The surface this nanobody covers is mostly helical: a greasy patch of leucine, methionine, phenylalanine and valine side chains, bordered by polar and charged ones. It belongs to phosphoenolpyruvate--glycerone phosphotransferase from Macrococcus, and the sequence here may be a single domain of that protein.

Target: MMEICVVSHSEEIAAGIQELVSQMAEGLTIKAVGGIDGEIGTSIDAITAMFDEVEDEALVFYDIGSSKMNIEMALEMNDYSQITIAHYPLVEGAFLAGVEMMLGKSKDDILESLKNNFKEKD

Starting nanobody: QVQLVESGGGSVQAGGSLRLSCVASGDILSAILFGWFRQAPGKEREGVAALFASSGDTYYADSVKGRFTVSLDNAKNTVYLQMNSLKPEDTALYYCAAFELRSTRRRPRGNSWYWGQGTQVTVSA

Co-folded model of the target and the binder:
């Protein structure tokens, strides 16, 4: 089953989104990482460890700036062809992705839905 | 709390139409998503349609897209599922559901969905 990954500068934001979206369905897998040793920041090592645990396809959402850069760097350092960056709002986008996964949609269909409902992030 | 009561189920021949209604009561303003789910005998419950309460945006399972329409009438606090071009495989117990965000310090019990009791839809060949 497809998974959702979340990367945030805040451990609390990452955990909160995981809690929110995981309530959609019992079989929905949400992985989240955020913060560095309890402080604000993003860790490439934590992102890579999370991506290594992805068994199927995944969409990864991020909060701002350097989270995106660290995800891109992690993807370039290793072969994670099953993981796709969703350049859409973190909370609203991850929630919509969860709704679409509950309806049995594929990764490509979910990305098209996100594109149709949100402006792509720079 | 949100309470949901479905109606409109029944028997119809293939190609026919039915309209399900789901009357919501209680603090419906806290619901952010309404959904229709169905469960056929011997199968797992599956999502059919979803509607975001604030935007009115709708989403559908592939098996019903183009045939089913979910809508919300805010004045009547009623969620509808219009089912057209019905097929025997649409036979199932249909549930209305609402997803609510709770402002509480306690952990939610399982998920934040409220469920109706279900209404039976039977489509004969």
């Amino acid at each position: 089953m497809m998974e959702i990954c979340v990367v945030s500068h805040s451990e609390e934001i990452a955990a909160g989104i995981q809690e929110l979206v995981s309530q959609m369905a019992e079989g929905l897998t949400i992985k989240a990482v955020g913060g560095i040793d309890g402080e604000i920041g993003t860790s490439i090592d934590a992102i890579t460890a999370m991506f290594d645990e992805v068994e199927d396809e995944a969409l990864v959402f991020y909060d701002i700036g350097s989270s995106k850069m660290n995800i891109e760097m992690a993807l370039e350092m290793n072969d994670y062809s099953q993981i796709t960056i969703a350049h859409y709002p973190l909370v609203e986008g991850a929630f919509l992705a969860g709704v679409e996964m509950m309806l049995g949609k594929s990764k490509d269909d979910i990305l098209e839905s996100l594109k149709n409902n949100f402006k792509e992030k720079d | 709390q949100v309470q949901l009561v479905e109606s409109g189920g029944g028997s119809v021949q293939a190609g026919g139409s039915l309209r399900l209604s789901c009357v919501a009561s209680g603090d419906i303003l806290s619901a952010i998503l309404f959904g229709w789910f169905r469960q056929a005998p011997g199968k797992e419950r599956e999502g059919v349609a979803a509607l975001f309460a604030s935007s009115g945006d709708t989403y559908y399972a592939d098996s019903v897209k183009g045939r089913f329409t979910v809508s919300l009438d805010n004045a009547k606090n009623t969620v509808y599922l219009q089912m057209n071009s019905l097929k025997p495989e649409d036979t199932a117990l249909y549930y209305c559901a609402a997803f609510e965000l709770r402002s509480t310090r306690r952990r939610p019990r399982g998920n934040s969905w409220y469920w109706g009791q279900g209404t039976q839809v039977t489509v004969s060949a």

Every complex described here is a model, and every binding outcome is a prediction drawn from those models, with nothing measured. Residues are numbered sequentially along each chain, without an antibody numbering scheme. Substitutions are always in the nanobody, and each variant is compared with the parent, the best design up to that point.

We begin in CDR3 with Phe99→Met + Trp113→Tyr. Phe99 lies against the target's Gln23, Met24 and Phe95, while Trp113 covers target Met24 and Met102 and hydrogen-bonds to the Met24 backbone. The variant scores far below the parent, and the model cannot place it reliably. Trading one ring for a flexible chain and shrinking another may leave too little nonpolar surface on the patch.

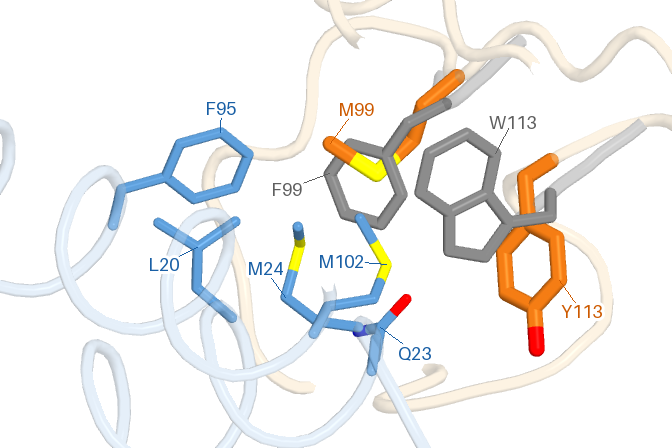
Phe99→Met + Trp113→Tyr laid onto the parent's pose, with old side chains in gray, new ones in orange and target residues, including Met24, Phe95 and Met102, in blue. The close-ups each come from a single predicted structure, whose polar contacts are dashed; the text counts only contacts that most of the models share.

Arg102→Tyr + Asn111→Ala also alters CDR3, where Arg102 has no stable contact and Asn111 only grazes target Gln23. This pair comes out ahead in the prediction and becomes the parent. Ala111 packs against Gln23, which loses its hydrogen bond from the nanobody's Ser112, and Leu33 in CDR1 now reaches target Met24. Tyr102 finds no steady partner. The loop may sit more snugly, though neither substitution can be credited alone.

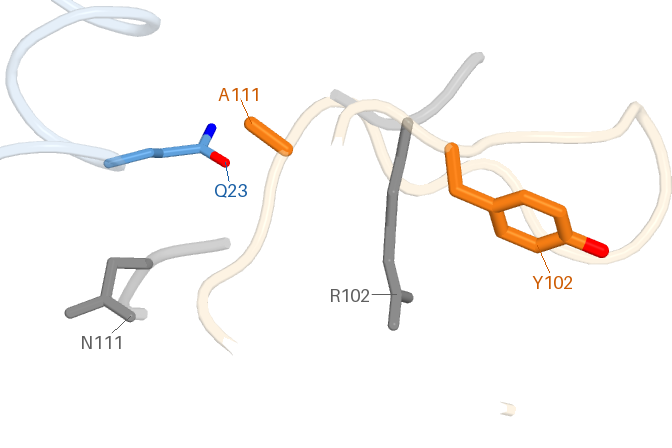
Arg102→Tyr + Asn111→Ala near target Gln23, with the old binder laid onto the new pose.

In CDR2, Ala50→Thr + Phe52→Tyr changes an alanine that brushes target Val99 and Leu103 and a ring resting on target Phe95, Leu96 and Val99. The calculation strongly disfavors it and yields no trustworthy pose. Both substitutions add bulk and a hydroxyl beside nonpolar side chains, which could crowd the site or bury a polar group without a partner.

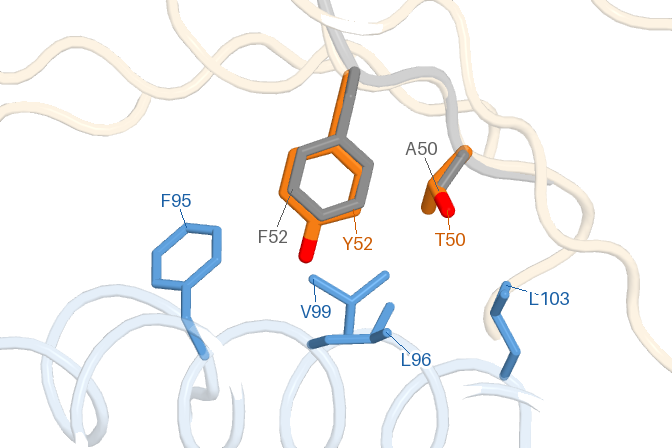
Ala50→Thr + Phe52→Tyr laid onto the parent's pose, by target Phe95, Leu96, Val99 and Leu103.

Next is Leu33→Tyr + Tyr59→Thr. Leu33 touches the target's Met24, Phe95 and Val99; Tyr59, in CDR2, lies on target Leu96 and Glu100 and hydrogen-bonds to Asn117. The variant falls far behind, with its placement uncertain. Tyrosine may be too large for the leucine's niche, and threonine too short to span what Tyr59 does.

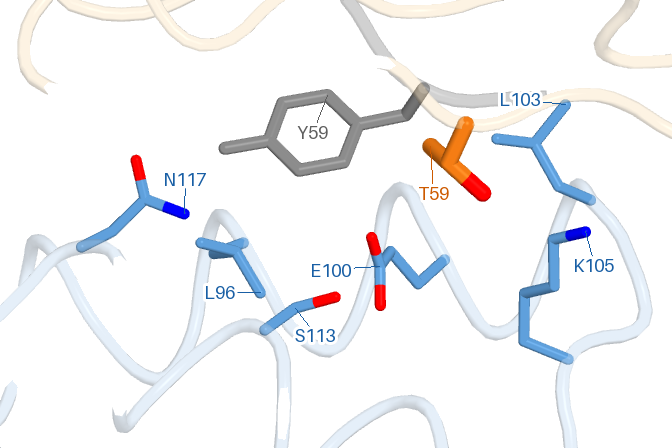
Tyr59→Thr with target Leu96, Glu100, Asn117 and their neighbors.

Ala50→Thr + Leu101→Lys pairs the alanine near target Val99 and Leu103 with a CDR3 leucine that just reaches target Leu20. It scores far below the parent. Thr50 does pack against Val99 and Leu103, but Lys101 has no steady contact, the nanobody's Leu33 loses Met24 and Val99, and its Tyr59 loses Glu100. The larger residue at 50 may prop the surfaces apart, although the lysine could share the blame.

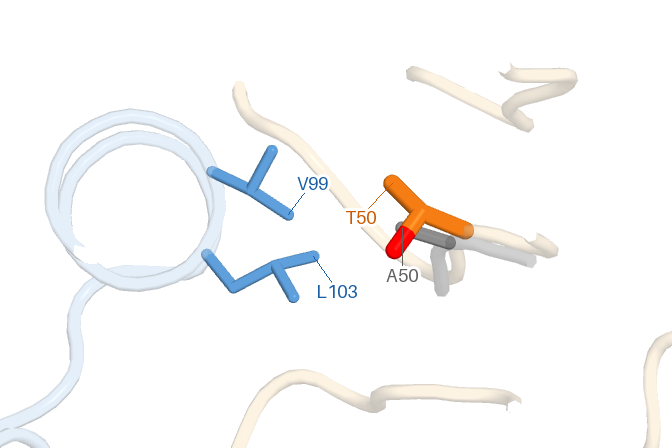
Ala50→Thr beside target Val99 and Leu103.

Tyr59→Lys + Ala111→Tyr replaces the ring that meets target Leu96, Glu100 and Asn117, along with the methyl group on target Gln23. The prediction puts it far behind and settles on no clear pose. Lysine might pair with Glu100, but it lacks a flat packing face, and tyrosine may overfill the space at 111.

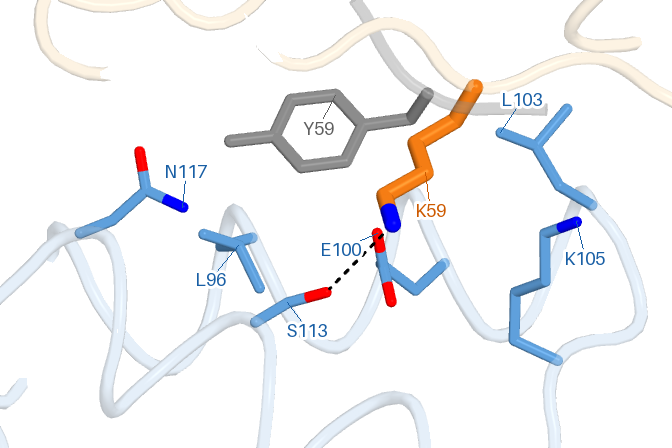
Tyr59→Lys with target Leu96, Glu100, Lys105 and Asn117 among the residues around it.

The same two positions, with the same contacts, change in Tyr59→Leu + Ala111→Gln. The calculation plainly disfavors this variant. Leu59 packs on target Val99, Glu100 and Leu103, giving up Leu96 and the Asn117 hydrogen bond, while Gln111 has no lasting partner and Leu33 slips off target Met24. The nanobody's Tyr102 and Thr104 gain hydrogen bonds to target Gln23 and Glu19, but these edge contacts apparently do not repay the losses.

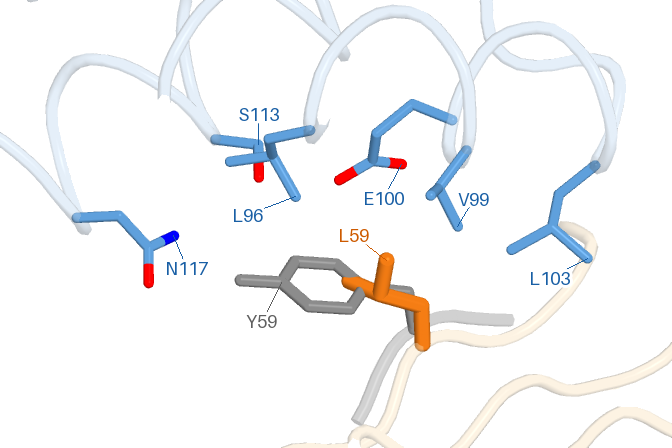
Tyr59→Leu among target Leu96, Val99, Glu100, Leu103 and Asn117.

Ser54→Ala + Thr104→Arg involves a CDR2 and a CDR3 residue, neither in steady contact with the target. It comes out about level, and the parent stays. The new side chains also lack partners, which probably explains the indifference. Nearby, target Gln23 exchanges its packing with Ala111 for a hydrogen bond from Ser112.

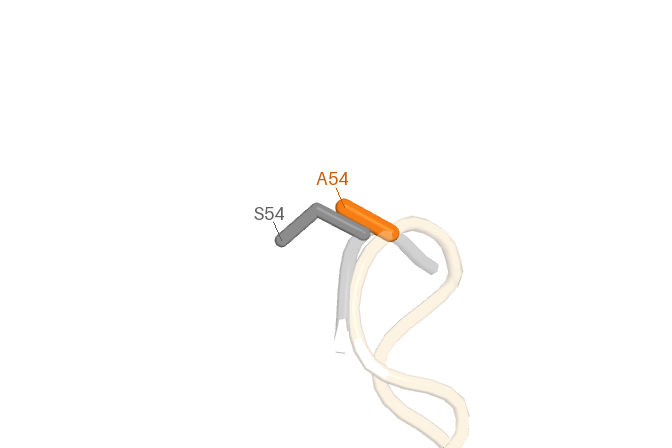
Ser54→Ala, with no target residue close enough to draw.

Tyr59→Arg + Trp113→Phe alters the tyrosine on target Leu96, Glu100 and Asn117 and the tryptophan on target Met24 and Met102. The result scores clearly below the parent. Arg59 forms a salt bridge with Glu100, touches Leu103 and keeps a hydrogen bond to Asn117, but leaves Leu96. Phe113 retains only the Met24 packing, and with no indole NH it cannot bond to the backbone. Leu33 and Ala111 also lose contacts, so the new charge pair seems too little compensation.

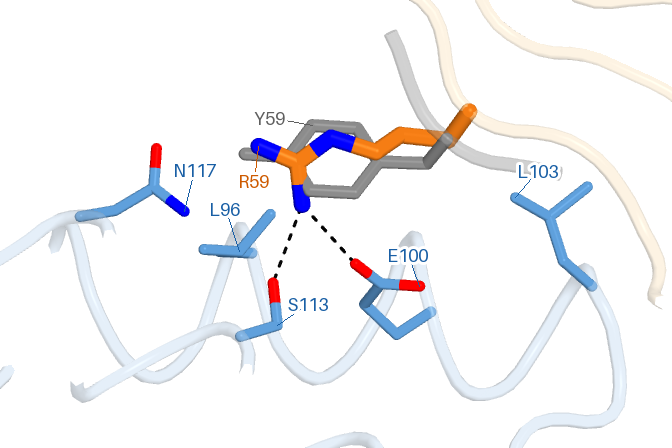
Tyr59→Arg with target Leu96, Glu100, Leu103 and Asn117.

In Asp57→Leu + Phe99→Tyr, the CDR2 aspartate only skims target Asn117, while the phenylalanine now nestles among target Leu20, Gln23, Met24 and Phe95. The variant is heavily disfavored by the calculation, and no dependable pose emerges. A hydroxyl may be hard to accommodate in that largely nonpolar pocket, though the change at 57 could matter too.

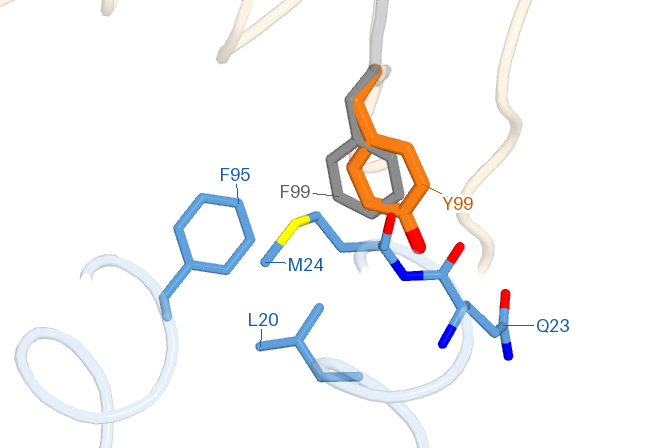
Phe99→Tyr laid onto the parent's pose, among target Leu20, Gln23, Met24 and Phe95.

Ile32→Ser + Phe99→Tyr combines that substitution with one in CDR1, where Ile32 leans on target Phe95. It too lands far behind, without a convincing placement. Tyr99 is the common factor, which casts suspicion on it, but serine also removes most of the nonpolar side chain that meets Phe95.

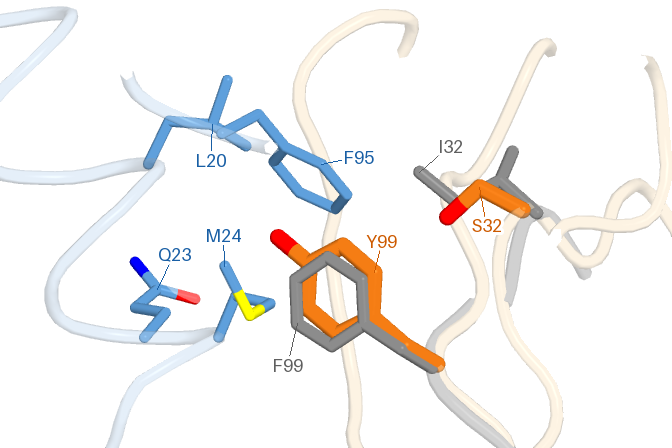
Ile32→Ser + Phe99→Tyr laid onto the parent's pose, near target Leu20, Met24 and Phe95.

Leu33→Asn + Asp57→Tyr swaps the leucine on target Met24, Phe95 and Val99 and the aspartate at the fringe of target Asn117. This variant scores far below the parent, and the model is unsure where it sits. Asparagine is close to leucine in size, but its amide probably suits those three greasy neighbors poorly. The part played by Tyr57 is unclear.

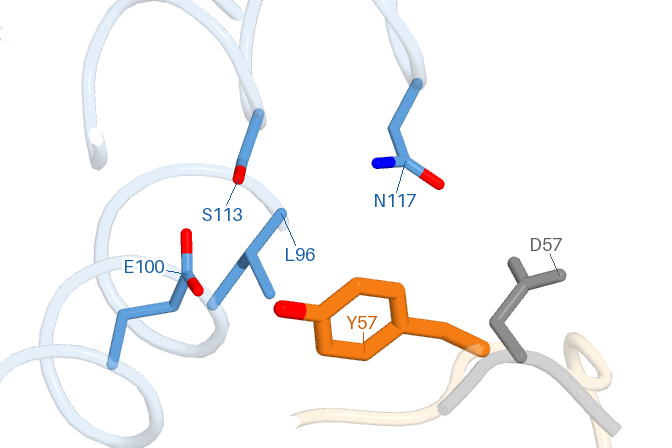
Asp57→Tyr laid onto the parent's pose, near target Leu96, Glu100, Ser113 and Asn117.

Ile32→Leu + Phe52→Ile changes two residues that touch target Phe95, with Phe52 also covering Leu96 and Val99. The calculation strongly favors it, and it becomes the parent. Leu32 keeps the Phe95 contact, while Ile52 has no steady contact at all. The nanobody's Tyr59 adds packing on target Val99 and Asn117, though Asp62 loses its salt bridge to target Lys105 and Ala111 loosens from Gln23. Removing the ring may let its neighbors settle closer, but the contacts explain so large a gain only in part.

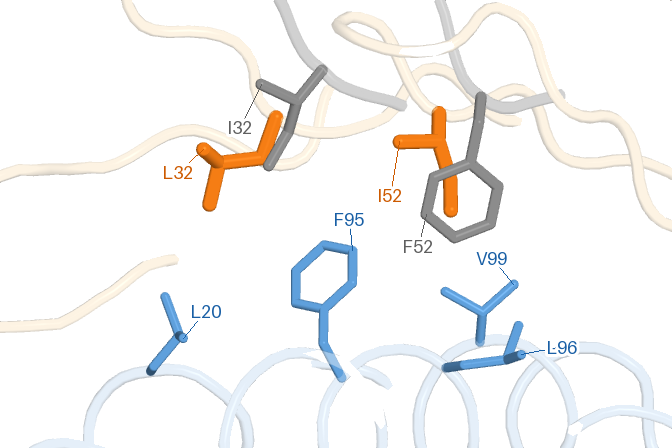
Ile32→Leu + Phe52→Ile with target Leu20, Phe95, Leu96 and Val99.

Phe34→Tyr + Thr104→Arg modifies CDR1 and CDR3 positions that make no stable contact with the target. The prediction is essentially unchanged, so the parent is kept. Neither new side chain engages the target, as expected if both lie outside the interface.

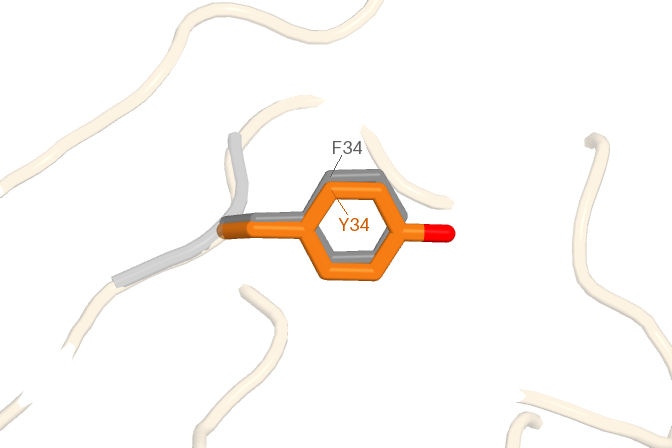
Phe34→Tyr, with no target residue within drawing range.

Leu32→Ile + Ala111→Asn restores two starting residues. In the parent, Leu32 rests on target Phe95, and Ala111 lightly touches target Glu19, Leu20 and Gln23. The variant comes out far behind. Ile32 still meets Phe95, Asn111 has no steady partner, and Tyr59 loses its packing on target Asn117. The Asp62 salt bridge and Ser112 hydrogen bond return, and Leu101 packs on target Leu20, so the contacts hardly account for the drop. Leu32, Ala111 or both appear to matter, perhaps through loop shape.

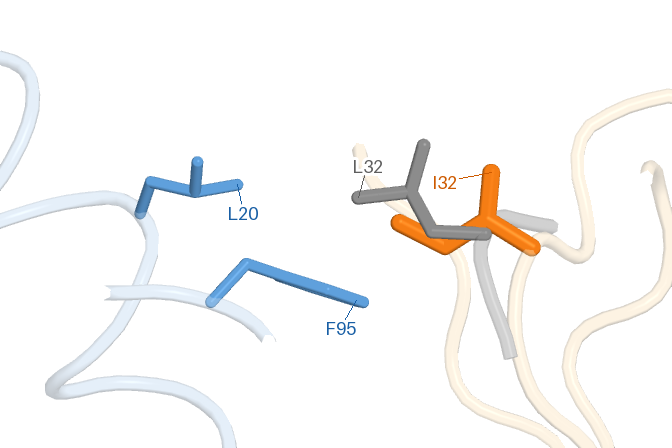
Leu32→Ile beside target Leu20 and Phe95.

In CDR3, Arg109→Leu + Trp113→Asp replaces an arginine that grazes target Glu19 and the tryptophan that spans target Met24 and Met102. The calculation disfavors it by a wide margin and finds no reliable pose. Aspartate would put a small, charged group against two methionines and cannot donate the backbone hydrogen bond, making it the likelier cause.

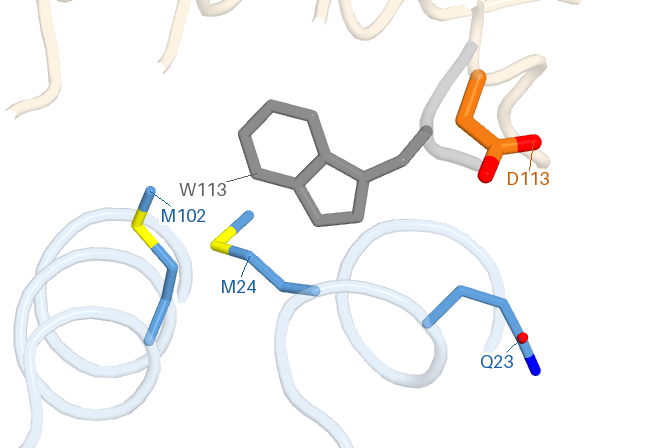
Trp113→Asp laid onto the parent's pose, by target Gln23, Met24 and Met102.

Ala50→Tyr + Asp57→Asn is confined to CDR2, where Ala50 now packs on target Met102 and Asp57 remains at the edge of target Asn117. It scores far below the parent. Tyr50 reaches Val99, Met102 and Leu103, Asn57 hydrogen-bonds to Asn117, and several contacts form elsewhere. However, the nanobody's framework Phe37 and its Trp113 both lose Met102. As with threonine, extra bulk at 50 seems to gain contacts at its neighbors' expense.

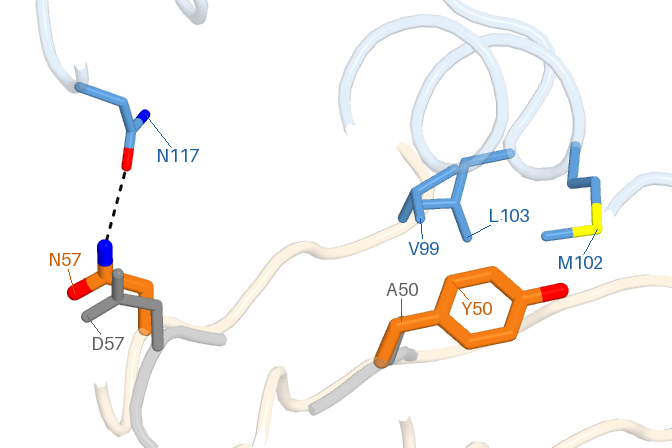
Ala50→Tyr + Asp57→Asn with target Val99, Met102, Leu103 and Asn117.

Tyr59→Phe + Trp113→Tyr exchanges one aromatic for another at both sites. Tyr59 packs on target Leu96, Val99 and Asn117 and bonds to the last, while Trp113 holds target Met24 and Met102. The pair finishes far behind in the prediction. Phe59 packs broadly, on Leu96, Val99, Glu100 and Leu103, and Tyr113 keeps Met24, but both hydrogen bonds and the Met102 contact at 113 disappear. Leu33 also leaves target Phe95. A ring alone is apparently insufficient at one or both positions.

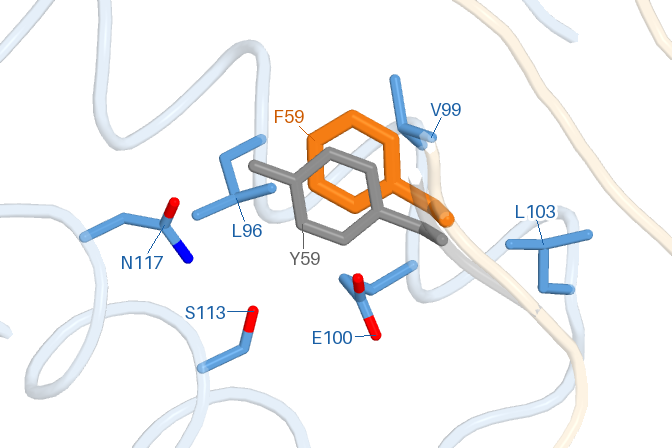
Tyr59→Phe among target Leu96, Val99, Glu100, Leu103 and Asn117.

The best design overall carries Ile32→Leu + Phe52→Ile + Arg102→Tyr + Asn111→Ala. It scores far above the starting nanobody, and its interface is modeled with confidence.

Final nanobody: QVQLVESGGGSVQAGGSLRLSCVASGDILSALLFGWFRQAPGKEREGVAALIASSGDTYYADSVKGRFTVSLDNAKNTVYLQMNSLKPEDTALYYCAAFELYSTRRRPRGASWYWGQGTQVTVSA

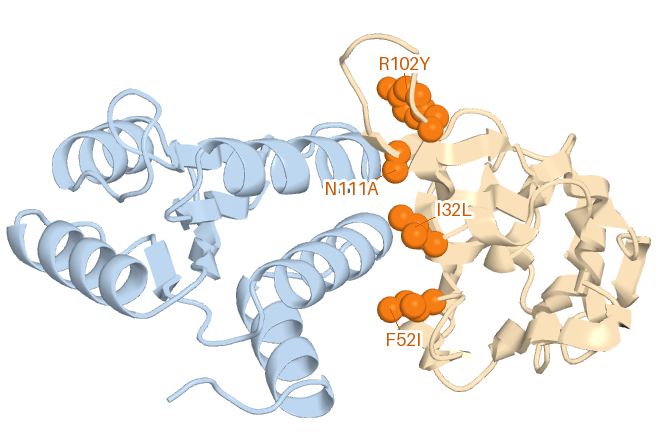
The final complex, with the target pale blue, the nanobody pale orange and side chains that differ from the start as orange spheres.

For this target, the predictions favor close nonpolar packing over its Met24, Phe95, Val99 and Met102. The nanobody supplies it with leucines at 32 and 33, phenylalanines at 37 and 99, and a small alanine at 50. Two more aromatics combine packing with a hydrogen bond: Trp113 to the target's Met24 backbone and Tyr59 to its Asn117. At the rim, the backbone of the nanobody's Tyr60 bonds to target Lys105. Isoleucine at 52 and alanine at 111 belong to the favored combination despite making little direct contact.

The calculations argue against enlarging position 50, putting polar groups at 32, 33 or 99, and replacing Tyr59 or Trp113, even with similar rings. Because substitutions always came in pairs, each of these lessons is an inference. The changes tried at 34, 54 and 104 make little predicted difference, and extra salt bridges or peripheral hydrogen bonds do not rescue a variant whose central packing has loosened.